Student: Which surface does this helical minibinder cover on its target, a tail protein from a Planctomycetia bacterium?

Target: MILTDNVNTFTDTHADERADPIWNSNIQVTIGGVVKQQADSQRLRITYKGRLTQAQLKSLSDILANFSQTLYYTPGRALYDRTTAAQMRVTAEAPQIEQRAYNGGIVFYVTIVFEEVIG

Starting binder: MSSKELREMKEKKREEVNEVYNEIQEGLTDLSFIIDELIEEVEESEDADKEEIKEYEKILKLIEKNKKAANKIYVLLMKLLA

Here is the predicted structure of the unmutated complex.
Amino acid sequence: MILTDNVNTFTDTHADERADPIWNSNIQVTIGGVVKQQADSQRLRITYKGRLTQAQLKSLSDILANFSQTLYYTPGRALYDRTTAAQMRVTAEAPQIEQRAYNGGIVFYVTIVFEEVIG
Amino acid sequence: MSSKELREMKEKKREEVNEVYNEIQEGLTDLSFIIDELIEEVEESEDADKEEIKEYEKILKLIEKNKKAANKIYVLLMKLLA
């Protein structure tokens, strides 16, 4: 995957990436109290999982420091109905980080949920 | 089967294929993380065996090849199910 804010770039070629559709549901209550639900469009929710060094985590964290900004995500594989690895606009949720110690140092298991921005 | 029924069945199959594909990719990535940990432990051992590390690196390359092959299979299936 490649993540950029157009100033800094983070790349992870050994990550897991999965996509799930997000369905926009429109719930309407009529005067008679009948509930109607309609799914109108899909966008992607992407779950990234990486195994990072401290230097990689810092690089990623510097991009995510402005979490309200729109970011640009390029998948490393086909995701759901996106059969080409085309760049997409996303927002990021706060990362989940698990630090693990091993005999020679420390690694970070990082999970980030990205949400596609349409429009 | 009508054209509408076939389209609806293919849409359902796309969801099933996506889930299986996600599981395959996740499993191969999990395996690569296990091998990364093995390499790091061997590198830090008293008798670091460079030939063992070289074999682990060969397996990582095979895992990457399998992830790329799975992606090609998925792309072809999704085009047929479109």

Tutor: It covers strands bearing target Asp16, Arg18 and Arg51, and a loop bearing Arg77 and Tyr80. All structures and outcomes here are computed, with no experimental support.

Student: Suppose the binder has Arg14 to Lys, Glu15 to Leu, Phe33 to Trp and Asp36 to Glu. Is it a poorer binder?

Tutor: No, a better one in prediction, and it becomes the current lead. Leu15 trades a hydrogen bond for wider packing on target Pro21, Trp23 and Tyr80. Trp33 adds a hydrogen bond, impossible for a phenyl ring, to the target's His14 backbone. The longer Glu36 forms a salt bridge with target Arg51, while Lys14 only grazes the surface.

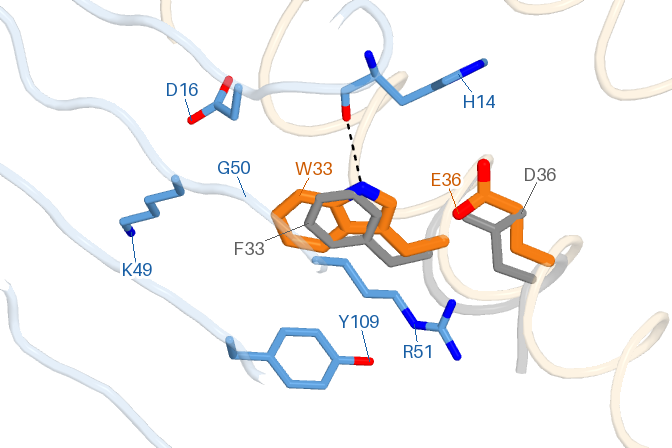
Phe33 to Trp and Asp36 to Glu, old side chains gray and new orange, with target His14, Arg51 and Tyr109 in blue. Each close-up shows one of several predicted models, with close polar atoms joined by dashes; the description keeps to bonds found in a majority of the models.

Student: Can you tell me whether adding Asn18 to Leu and Tyr74 to Leu damages the interface?

Tutor: Binding likely holds, and the lead stays. Both positions lose hydrogen bonds to the target backbone, perhaps offset by Leu18 resting against target Pro21.

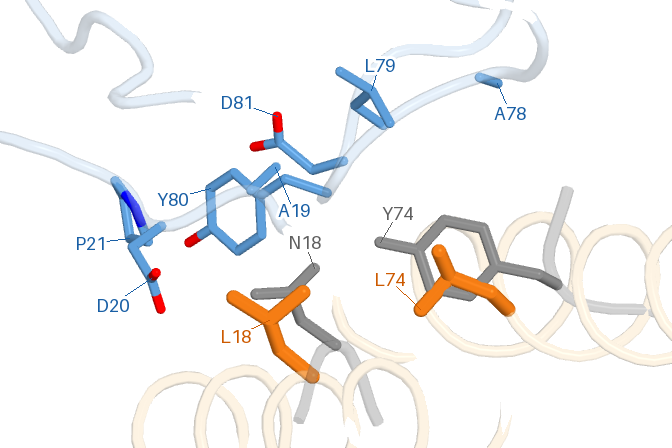
Asn18 to Leu and Tyr74 to Leu, with target Ala19, Pro21 and Tyr80.

Student: Is the effect of Glu37 to Met and Glu64 to Leu on affinity positive, negative or null?

Tutor: Null, as modelled, so neither is kept. Both glutamates are peripheral. Leu64 meets target His14, but two salt bridges disappear elsewhere.

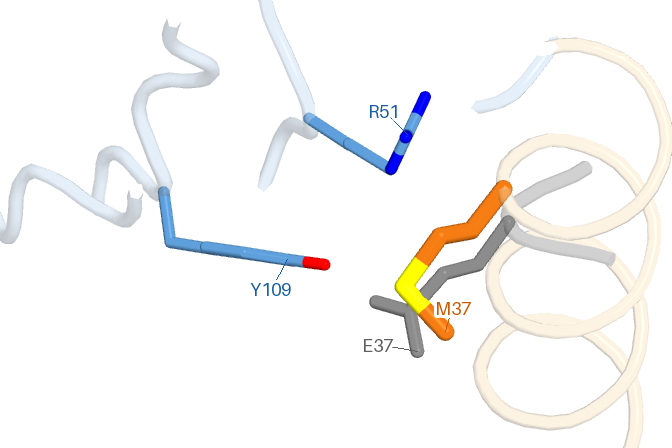
Glu37 to Met, with target Arg51 and Tyr109.

Student: Is the variant with Tyr21 to Glu and Glu44 to Ala a stronger binder?

Tutor: Yes, it is predicted stronger and becomes the current lead. Where Tyr21 lies against target Arg77, Glu21 forms a salt bridge, plausibly a better match for that positive charge. Ala44 largely withdraws from target Asn103 and Gly104. Either mutation could be responsible.

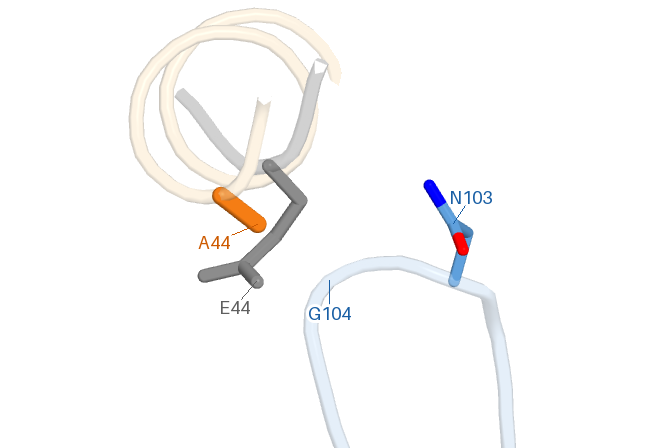
Glu44 to Ala, with target Asn103 and Gly104.

Student: Suppose Lys14 to Trp and Thr29 to Arg are present. Is binding poorer?

Tutor: Yes, predicted binding is poorer. Trp14 gains packing on target Tyr80 and Asp81. Arg29 pairs with target Asp16 but approaches target Lys49, which may repel it, and binder Glu26 loses its hold on Asp16.

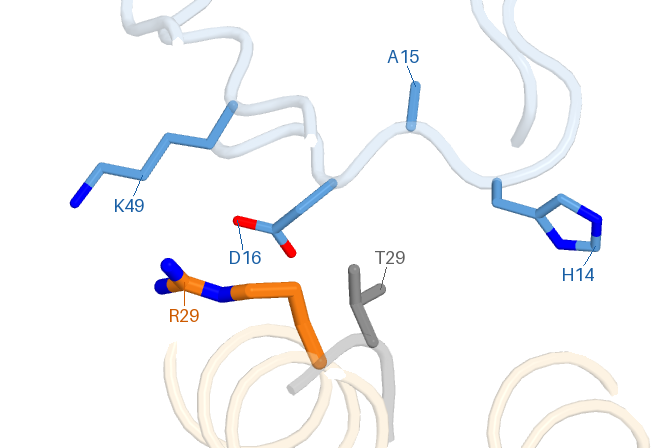
Thr29 to Arg, with target Asp16 and Lys49.

Student: Do Glu19 to Lys, Asn22 to Asp, Glu40 to Tyr and Lys79 to Arg damage the interface?

Tutor: Yes, predicted binding suffers greatly. Positions 19 and 40 lose salt bridges to target Arg18 and Arg51. Asp22 pairs with target Arg77 but drops the hydrogen bond to the target's Ala19 backbone. Arg79 preserves the contact with target Thr83.

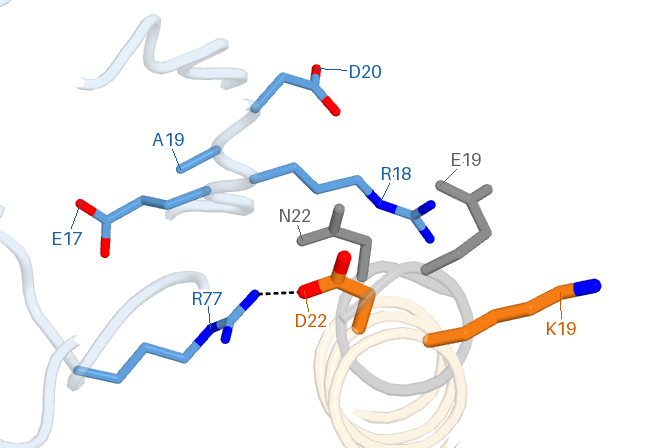
Asn22 to Asp and Glu19 to Lys, with target Arg18, Ala19 and Arg77.

Student: What effect do Asn22 to Asp and Val75 to Thr have on affinity?

Tutor: A negative one, as computed. Thr75 still touches target Thr83, but binder positions 18 and 22 both lose hydrogen bonds to target Ala19. Aspartate lacks asparagine's amide donor, which may matter more than its new salt bridge.

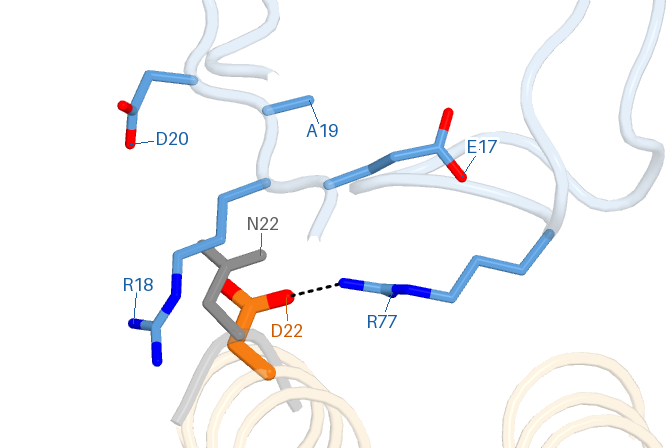
Asn22 to Asp, with target Ala19 and Arg77.

Student: Do Glu21 to Asp, Glu26 to His, Glu41 to His and Ala44 to Asn make a stronger binder?

Tutor: No, it is predicted weaker. Asp21 keeps its salt bridge and Asn44 stays marginal. His26 relieves a like-charge pairing with target Asp16 but forfeits the bridge to target Lys49, while His41 loses a hydrogen bond to target Asn103.

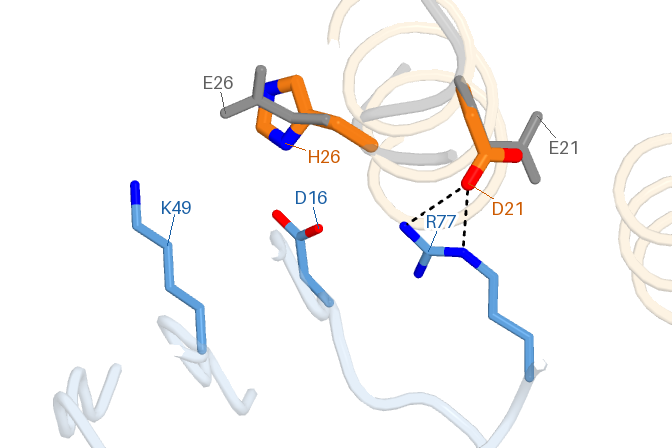
Glu26 to His and Glu21 to Asp, with target Asp16, Lys49 and Arg77.

Student: Suppose the lead has Leu15 to Ser, Asn18 to Gln, Glu26 to Ile and Glu36 to Asp. Is it poorer?

Tutor: Yes, far poorer in prediction. Small, polar Ser15 leaves leucine's hydrophobic patch, and Gln18 misses the target's Ala19 backbone. Ile26 and the shorter Asp36 give up salt bridges to target Lys49 and Arg51.

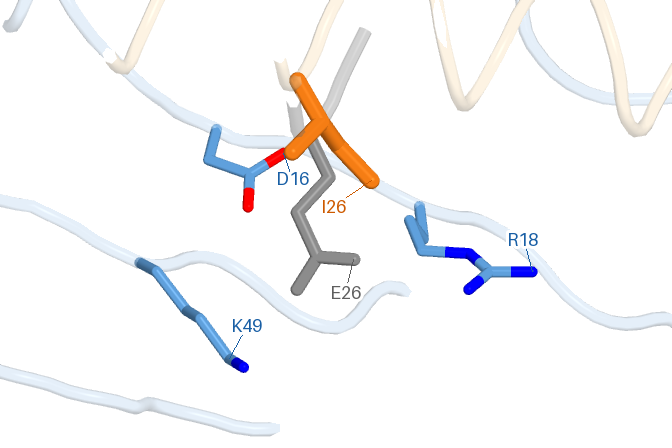
Glu26 to Ile, with target Asp16, Arg18 and Lys49.

Student: Can you say whether Asn18 to Met and Glu40 to Gln harm the interface?

Tutor: Yes, binding is expected to suffer. Met18 loses the bond to target Ala19, and neutral Gln40 reduces the salt bridge with target Arg51 to a hydrogen bond. Binder Leu15 also loses its packing.

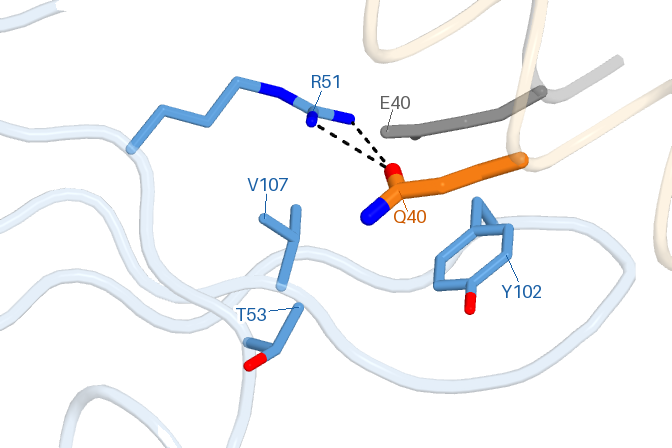
Glu40 to Gln, with target Arg51 and Tyr102.

Student: Are Glu19 to Asp, Glu41 to Asp, Glu64 to Leu and Lys67 to Arg together positive, negative or null?

Tutor: Negative for predicted affinity. Asp19 and Arg67 preserve their contacts, Leu64 meets target His14, and Asp41 shifts its hydrogen bond from target Asn103 to Tyr102. The cost may be indirect, since binder Glu26 and Glu36 lose salt bridges, although Glu37 gains one.

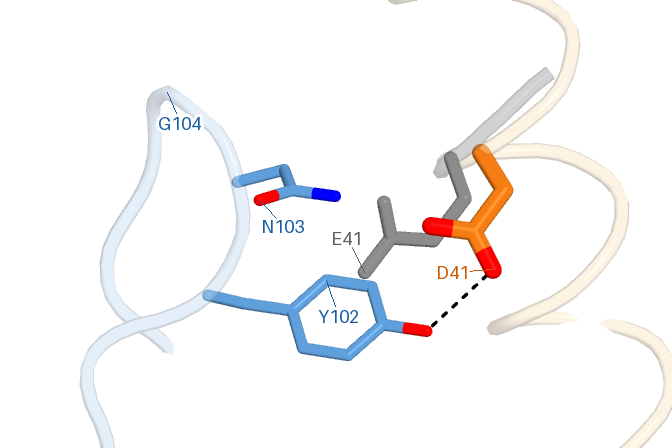
Glu41 to Asp, with target Tyr102 and Asn103.

Student: Is the variant with Asn22 to Tyr and Glu40 to Arg stronger?

Tutor: No, it is modelled as much weaker. Tyr22 loses the hydrogen bonds to target Ala19 and Arg77. Arg40 puts positive charge beside target Arg51, probably turning attraction into repulsion.

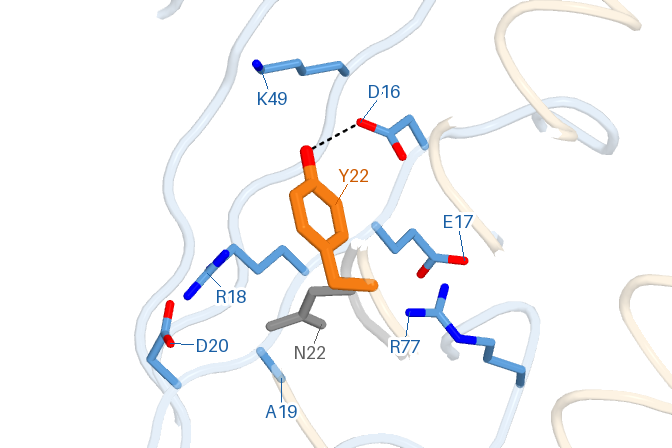
Asn22 to Tyr, with target Arg18, Ala19 and Arg77.

Student: Suppose Trp33 to Met, Glu41 to Asn, Ala44 to Tyr and Asn71 to Tyr are present. Is binding poorer?

Tutor: Yes, far poorer by prediction. The variant cannot be placed reliably, so no new contacts explain this. In the lead, Trp33 and Asn71 both pack against the target and bond to its backbone, so replacing them may remove anchors.

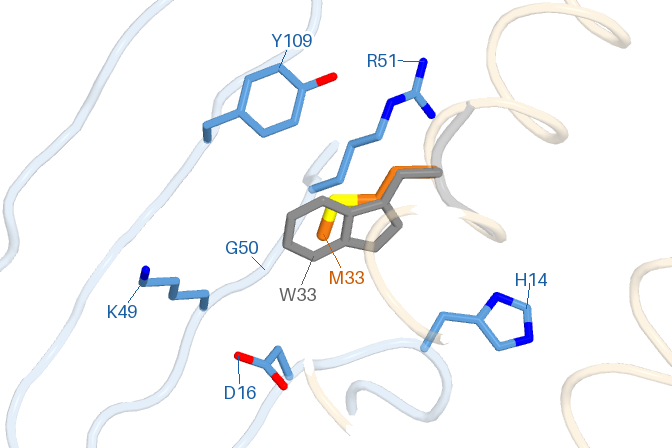
Trp33 to Met, laid onto the earlier design's pose, with target His14, Arg51 and Tyr109.

Student: Do Glu11 to Arg and Tyr74 to His damage the interface?

Tutor: No, predicted binding benefits, and this becomes the current lead. His74 retains tyrosine's packing and backbone hydrogen bond with target Tyr80, while position 11 goes from a glancing contact to nothing lasting. The contacts don't explain the gain.

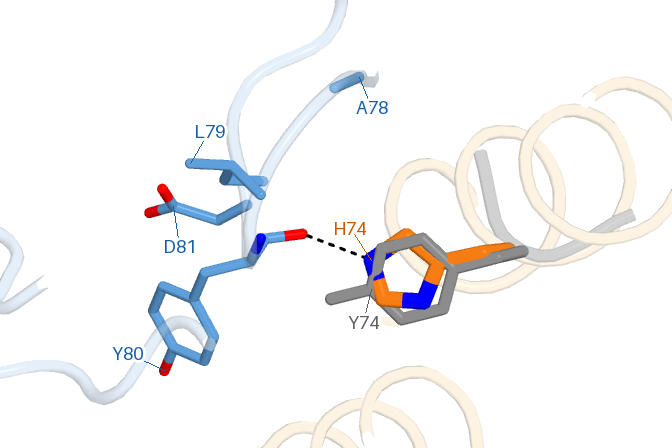
Tyr74 to His, with target Ala78 and Tyr80.

Student: How do Glu19 to Ser, Glu36 to Arg, Glu37 to Lys and His74 to Phe affect affinity?

Tutor: Negatively, in the model. Ser19 abandons target Arg18, and Arg36 brings like charge near target Arg51. Lys37 still lies against target Tyr102, but Phe74's ring cannot keep the hydrogen bond to target Tyr80.

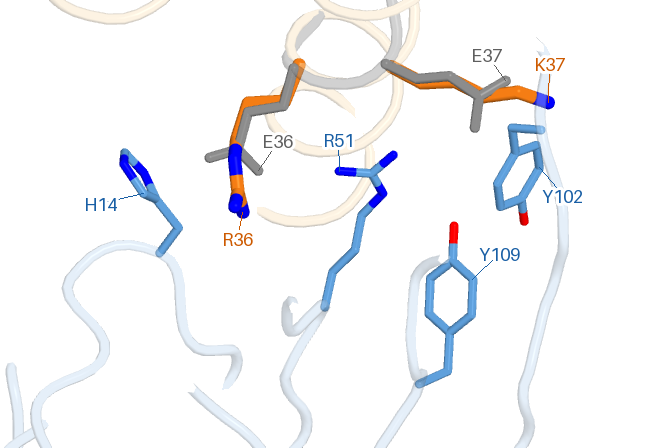
Glu36 to Arg and Glu37 to Lys, with target His14, Arg51 and Tyr102.

Student: Is the variant with Glu21 to Trp and Val75 to Thr stronger?

Tutor: No, it is predicted far weaker. Trp21 replaces the salt bridge to target Arg77 with packing, and binder Asn22 loses its bond to that arginine, perhaps disturbed by the bulky ring. Position 75 remains marginal.

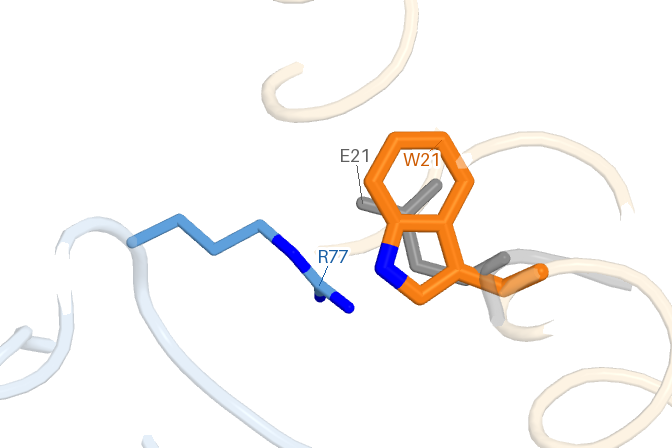
Glu21 to Trp, with target Arg77.

Student: Which design is best overall?

Tutor: The lead carrying Arg11, Lys14, Leu15, Glu21, Trp33, Glu36, Ala44 and His74, predicted to bind far better than the start.

Final binder: MSSKELREMKRKKKLEVNEVENEIQEGLTDLSWIIEELIEEVEASEDADKEEIKEYEKILKLIEKNKKAANKIHVLLMKLLA

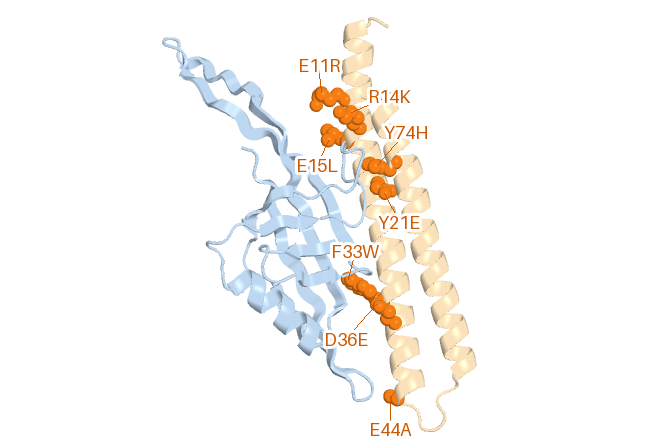
The final complex, target pale blue and binder pale orange, with mutated side chains as orange spheres.

Student: What does this target want from a binder?

Tutor: The mutations come in groups, so individual roles are inferred. The predictions favor acidic side chains at binder positions 19, 21 and 40, facing target Arg18, Arg77 and Arg51, plus glutamates at 26 and 36. For packing, they favor Leu15 against target Tyr80, and Trp33 across target Lys49, Gly50, Arg51 and Tyr109. They also favor polar groups that hydrogen-bond to the target backbone, as binder Asn18, Asn22, Asn71 and His74 do.

They disfavor variants with positive charge at binder positions 19, 29, 36 or 40, serine at 15, tryptophan at 21, or aspartate or tyrosine in place of Asn22.